User: The target is 2-isopropylmalate synthase from Bacillota.

Target sequence: MEITNYIYANYKHVTLDELSEKFFLSKPYLSKYIKEKSGMTFGDILKNVRMKKACTMLREGNATVESIAETVGYQNVEHFNRIFKKMYQVTPVQFRNQK

Starting minibinder: SEVEFLLLAYKSLSGGNSGGEITRKLAKRLKEKSEKASEIFERLIKAKSEEEDIEILKEVAKDEELAKEFKEAMGEVFKEQ

Co-folded model of the target and the binder:
């Protein structure tokens, strides 16, 4: 309950270390718990939440791709671009230009 | 709760420009697992609110086999992306 709300509220920076400290659970336990309850790893969930937010920002505003990457929690825009293209089969610029 | 984690995973997969492709892949995977899972997923696709999503996912969570099938399908679809 509180773990899912915390991930949604803090998706930009949240780590397993932070969850471990906040909820007093070991990282191995948290990793297993999240996978068991959702079917997805913590890292996978975080990646998807960040990318979903990035898609919204690409469609609804004029922020640069670099700025969007930083806003959703990626410090390396090249890494963001690779993940985005892998997930959506188009670059962030291409995604923005779609109708 | 399991319902909240299921919702988190489902919503994380269903967003973005490729929502139709992800939805199709998830439907295929769930149909391969059971007809009941496929039928419940069709209801989930037609849901118009998060509250309705939650009610459907409560049904999934109450059925241990159905919950396992949903978690497996979501995990499998993500790995293919």
């Amino acid at each position: 309950m509180e773990i899912t709300n915390y991930i949604y509220a803090n998706y930009k920076h949240v780590t397993l270390d932070e969850l471990s400290e906040k909820f007093f659970l070991s990282k191995p336990y948290l990793s297993k718990y999240i996978k068991e309850k959702s079917g997805m790893t913590f890292g996978d969930i975080l990646k998807n939440v960040r990318m979903k937010k990035a898609c919204t920002m690409l469609r609804e505003g004029n922020a640069t791709v670099e700025s969007i990457a930083e806003t959703v929690g990626y410090q390396n825009v090249e890494h963001f671009n690779r993940i985005f293209k892998k997930m959506y089969q188009v670059t962030p610029v291409q995604f923005r230009n779609q109708k | 709760s399991e319902v909240e984690f299921l919702l988190l995973a489902y919503k994380s997969l269903s967003g973005g420009n490729s929502g139709g492709e992800i939805t199709r892949k998830l439907a295929k995977r769930l149909k391969e697992k059971s007809e009941k899972a496929s039928e419940i997923f069709e209801r989930l696709i037609k849901a118009k609110s998060e509250e309705e999503d939650i009610e459907i996912l409560k049904e999934v969570a109450k059925d241990e086999e159905l919950a396992k099938e949903f978690k497996e399908a979501m995990g499998e679809v993500f790995k293919e992306q």

Model: All structures and outcomes here are model predictions, untested by experiment.

User: What does S12A do in the binder's first helix?

Model: The starting design has no reliable placement on the target, so the partners of S12 are unknown. The mutant ranks lower and is set aside. Its placement is also uncertain, leaving no contacts to explain why.

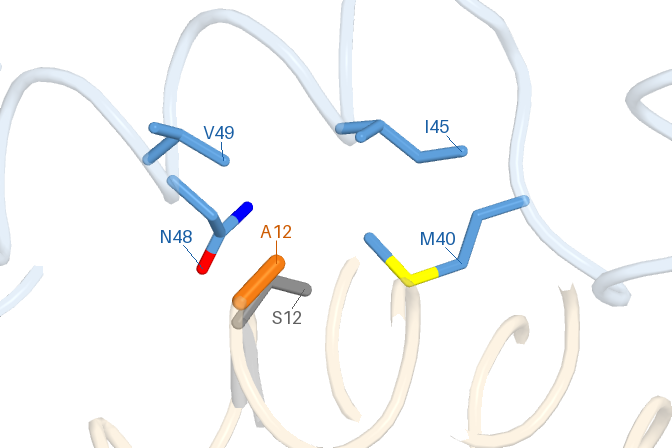
S12A with target M40, I45, N48 and V49, showing the old side chain in gray, the new one in orange and target residues in blue. Only one of the repeated predictions is pictured each time, with dashes for its possible hydrogen bonds; the text counts only contacts that most of the models share.

User: What about S12A+K71Q, adding a change in helix 5?

Model: Neither original residue has dependable contacts. The pair scores below the starting design, which stays in place. The binding mode remains unresolved, as does the cause.

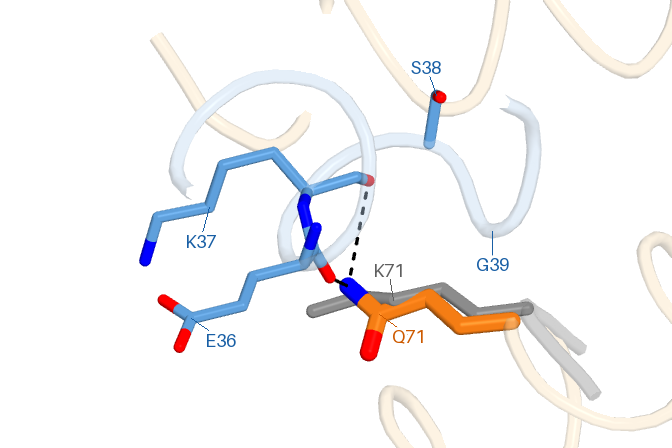
K71Q with target E36, K37, S38 and G39.

User: And S12A+N17H+M74F?

Model: These sit in helix 1, the following loop and helix 5, all without known partners. The mutant comes out ahead in the prediction and becomes the best design so far.

It now has a defined position. Binder A12 grazes target Y8, I45, N48 and V49, H17 rests against target R59, Y88 and F95, and F74 meets target M40. The new rings may anchor separate patches, but no single mutation can take the credit.

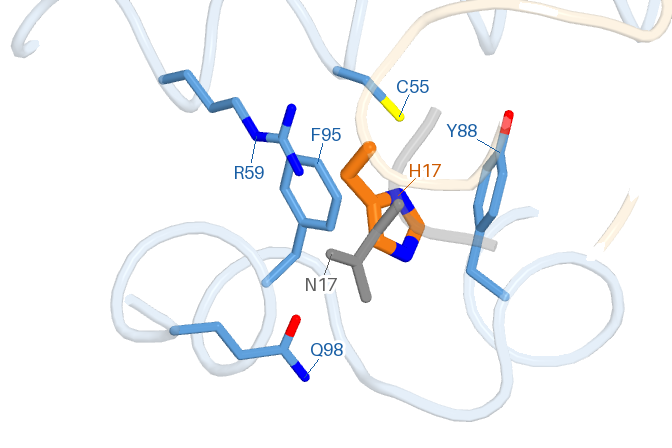
N17H with target C55, R59, Y88 and F95.

User: Building on that, how does L8N+S18M fare?

Model: In helix 1, L8 lies against target T4, Y8 and I45, with a backbone hydrogen bond to Y8. Loop residue S18 contacts target Y88. The pair is predicted to diminish binding sharply and is dropped.

The binder no longer docks reliably. A polar asparagine probably suits leucine's largely hydrophobic site poorly, though S18M may contribute.

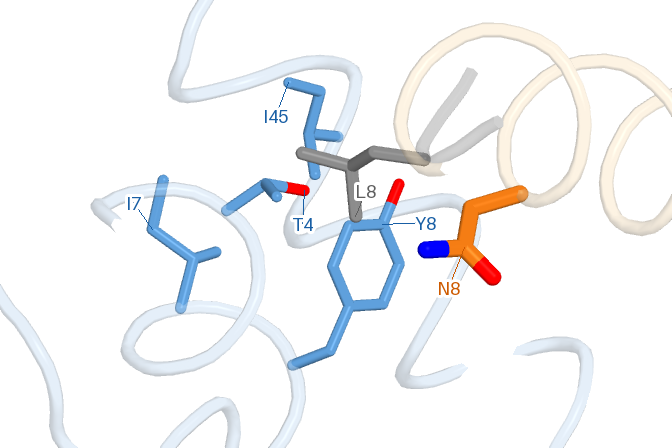
L8N with target T4, I7, Y8 and I45.

User: What happens with E4N+A9Q+H17V?

Model: In helix 1, E4 brushes target E2 and T4, while A9 sits against target M40. H17 meets target R59, Y88 and F95. This mutant ranks far lower and is not kept.

No dependable complex emerges. Glutamine might crowd target M40, and valine might not reach the aromatic patch, but the effects cannot be separated.

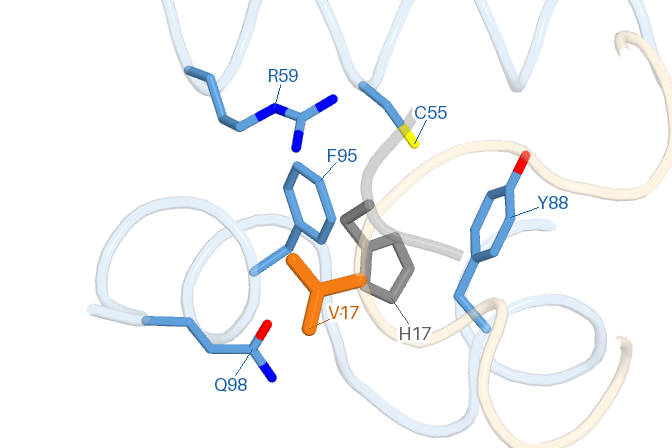
H17V with target C55, R59, Y88 and F95.

User: How about S14V, at the end of helix 1?

Model: S14 makes only glancing contact with target K52. The mutation is expected to enhance affinity greatly and joins the best design so far.

V14 also just skims K52, so its own contact does not explain the gain. Elsewhere, the backbone of binder L13 gains a hydrogen bond to target K52, and binder G75 forms one with target G39, backbone to backbone. Binder K11 loses its backbone bond to K52, while binder E2 and H17 lose their packing against target K37 and F95, respectively. Valine may change how the whole binder settles.

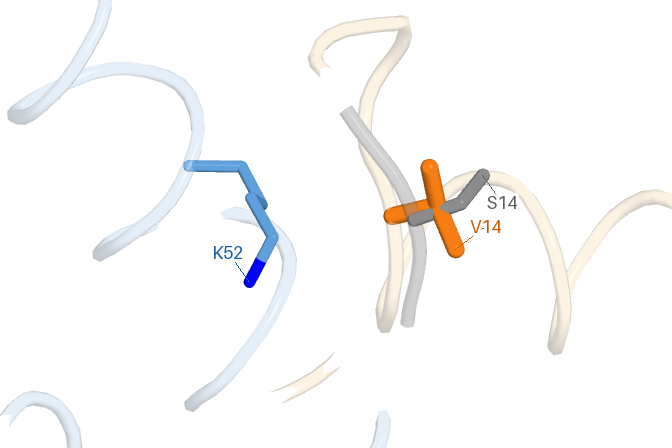
S14V with target K52.

User: What does E4P+L6D do?

Model: Both are helix 1 residues with light contacts, E4 to target M1 and T4, and L6 to target K37. The mutant scores far below the best design so far and is discarded.

Its placement becomes uncertain. Proline lacks a backbone amide hydrogen and aspartate is a poor helix former, so the pair may disturb the helix itself.

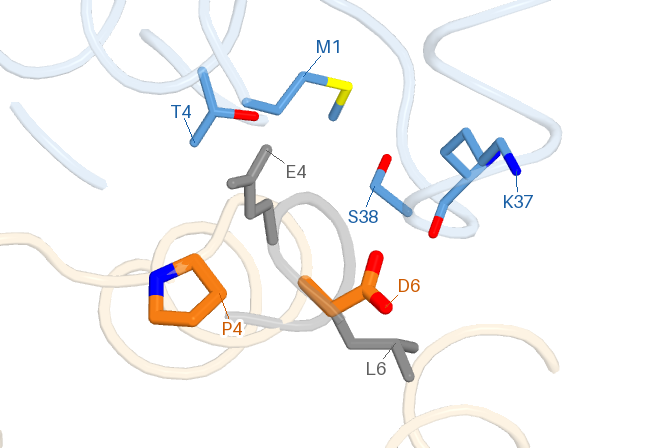
E4P+L6D with target M1, T4, K37 and S38.

User: And I22L, in helix 2?

Model: I22 lightly contacts target N48, K52 and Y88. The mutant comes out behind in the prediction, so isoleucine stays.

L22 grazes only N48. Binder F78 gains contact with target K47, but binder K11 loses its packing against target Y8, and L13 its bond to target K52. Since the side chains are isomers, branching probably affects the fit.

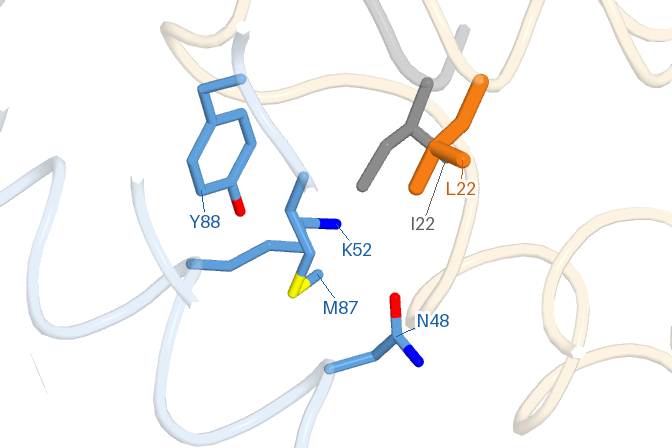
I22L with target N48, K52, M87 and Y88.

User: What comes of F5E+V14W+I22Y?

Model: F5, in helix 1, nestles among target I3, T4, Y33, I34, K37 and S38. V14 skims target K52, and I22 skims target N48, K52 and Y88. The combination is expected to reduce affinity severely and is left behind.

It has no settled binding mode. Burying a charge in phenylalanine's pocket is a plausible cause, although the bulky new rings could also interfere.

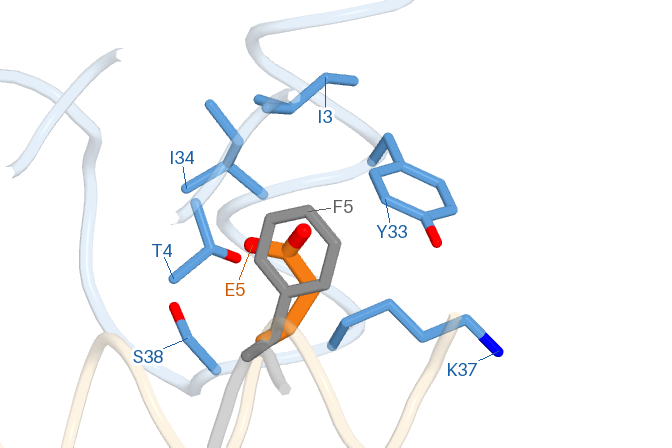
F5E with target I3, T4, Y33, I34, K37 and S38.

User: What if A12S restores the original serine?

Model: A12 now rests against target I45. The reversion ranks lower, so alanine is retained.

S12 loosely contacts target M40, I45, N48, V49 and K52. Backbone bonding to K52 shifts from binder L13 to K11 and V14. Binder E2 regains target K37, while K11 loses its packing on target Y8 and G75 its bond to target G39. Alanine may suit this partly nonpolar site, but apparently only in context, since S12A alone scores below the starting design.

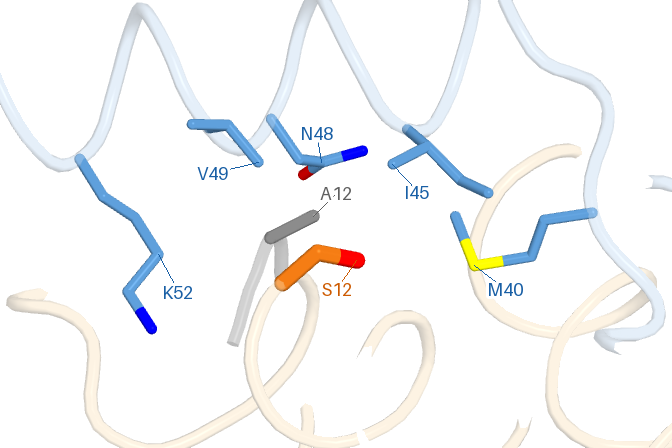
A12S with target M40, I45, N48, V49 and K52.

User: How does K11M+G75K compare?

Model: K11, in helix 1, lies along target Y8, and G75, in helix 5, has its backbone bond to target G39. The mutant comes out far behind in the prediction and is dropped.

No trustworthy arrangement remains. Lysine might crowd the close approach between backbones, or the charge of K11 might matter.

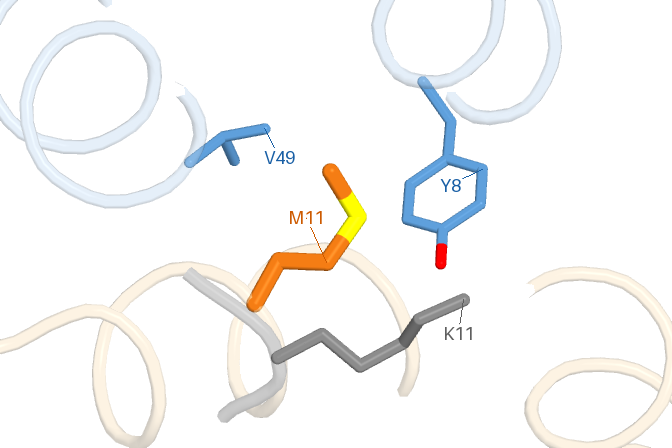
K11M with target Y8 and V49.

User: What about H17F+F78A?

Model: By now H17 only brushes target R59, while F78, in helix 5, contacts target M40, N48 and M87. The pair is predicted to boost binding, and both mutations carry forward.

F17 lies against target K52, C55 and F95, A78 meets target M40 and D44, and binder Q81 gains contact with target M87. Phenylalanine may fit the hydrophobic patch better, and alanine may let helix 5 settle differently, but neither is assessed alone.

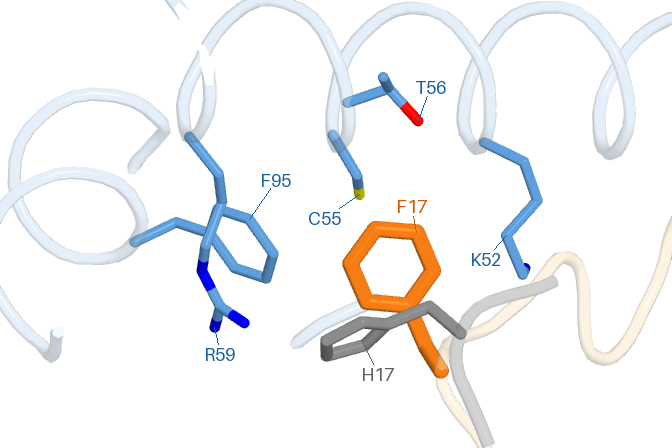
H17F with target K52, C55, T56, R59 and F95.

User: And E2A+L13D, both in helix 1?

Model: Binder E2 grazes target K37. L13 leans on target M40, and its backbone bonds to target K52. This mutant ranks far lower and is set aside.

The binder cannot be placed with confidence. A carboxylate against methionine seems the likelier problem, though E2A cannot be excluded.

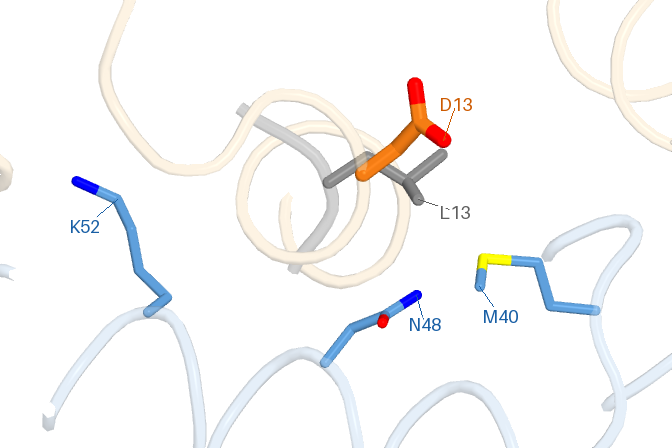
L13D with target M40, N48 and K52.

User: What does L8Q do by itself?

Model: L8 is tucked against target T4, I7, Y8 and I45. The mutation is predicted to diminish binding greatly, so leucine stays.

Q8 keeps only Y8, through packing and a backbone hydrogen bond. Binder E4 loses its bond to the backbone of target M1 and its packing with T4, and F5 loses target I3. A polar amide seems to loosen this end of the helix, consistent with L8N+S18M.

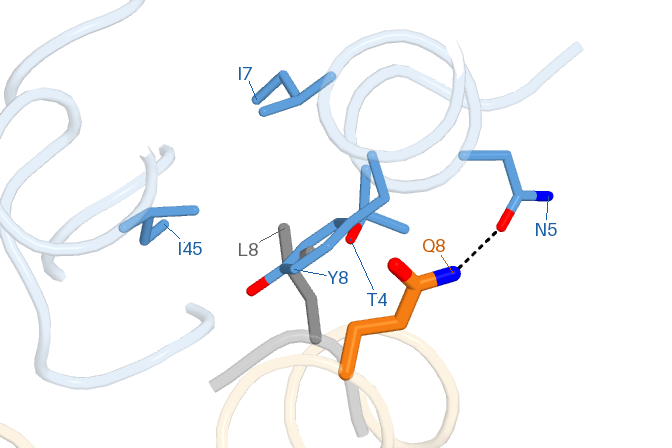
L8Q with target T4, N5, I7, Y8 and I45.

User: How does F17M fare in the loop?

Model: F17 contacts target K52, C55 and F95. The mutant ranks about level with the best design so far, which keeps phenylalanine.

M17 holds the same partners and adds target Y88. This suggests that a sizeable hydrophobic side chain suffices, with or without a ring.

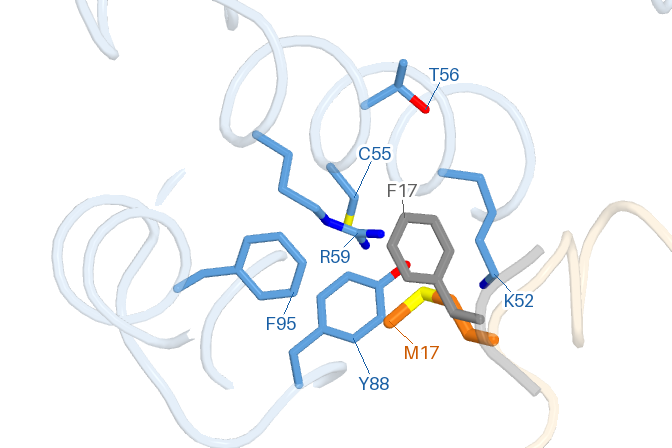
F17M with target K52, C55, Y88 and F95.

User: And G75S?

Model: The backbone of G75 bonds to that of target G39. Predicted binding is essentially unchanged, and glycine is retained.

S75 instead forms a hydrogen bond to target K35. One bond may compensate for the other, so glycine does not appear essential.

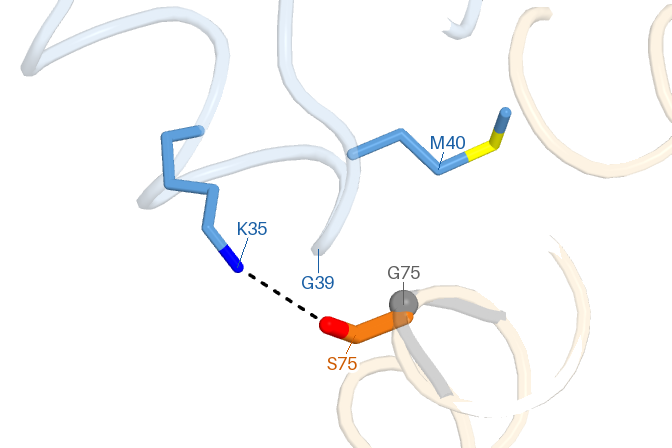
G75S with target K35, G39 and M40.

User: What happens with L6G?

Model: L6 has only a marginal contact with target K37. The mutant scores below the best design so far and is not adopted.

G6 keeps that light contact, so the interface offers no clear explanation. Glycine may destabilize helix 1 or weaken packing within the binder.

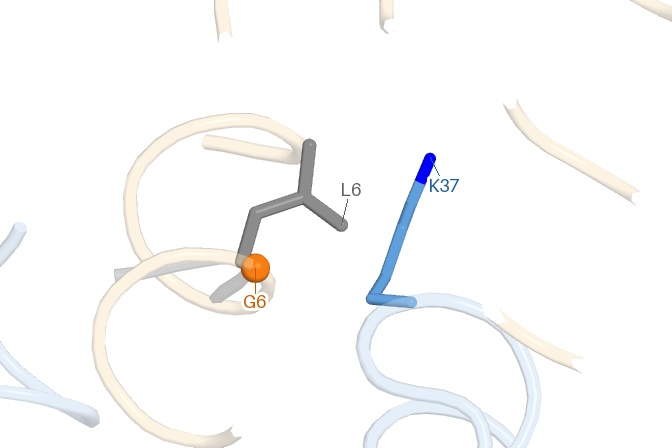
L6G with target K37.

User: Which design is best overall?

Model: The one carrying S12A+S14V+N17F+M74F+F78A, which ranks far higher than the start and has a confidently predicted interface.

Final sequence: SEVEFLLLAYKALVGGFSGGEITRKLAKRLKEKSEKASEIFERLIKAKSEEEDIEILKEVAKDEELAKEFKEAFGEVAKEQ

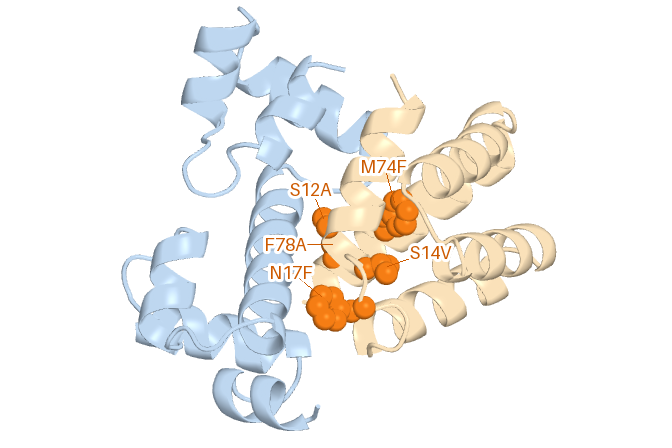
The final complex, with the target in pale blue, the binder in pale orange and side chains that differ from the start as orange spheres.

User: What does this target want from a binder?

Model: The predictions favor a hydrophobic face on helix 1. Aromatic F5 fills the site around target I3, Y33 and I34, while aliphatic L8 covers target I7, Y8 and I45 and has the clearest individual support. Small A9 and larger L13 meet target M40, and the backbones of A12 and L13 bond to target K52. Alongside them, E4 bonds to the backbone of target M1 and K11 rests on target Y8. Once the binder is docked, alanine is favored over serine at position 12, and valine strongly so at 14.

Beyond that helix, the predictions favor phenylalanine or methionine at binder position 17, against target C55 and F95, and isoleucine at 22, beside target M87 and Y88. In helix 5, F74 and A78 flank target M40, K71 bonds to the backbone of target E36, and position 75 accepts glycine or serine.

They disfavor a polar residue at binder position 8 and glycine at 6. Acidic residues at 5, 6 or 13, proline at 4 and lysine at 75 also look risky, though that evidence comes only from combined mutations.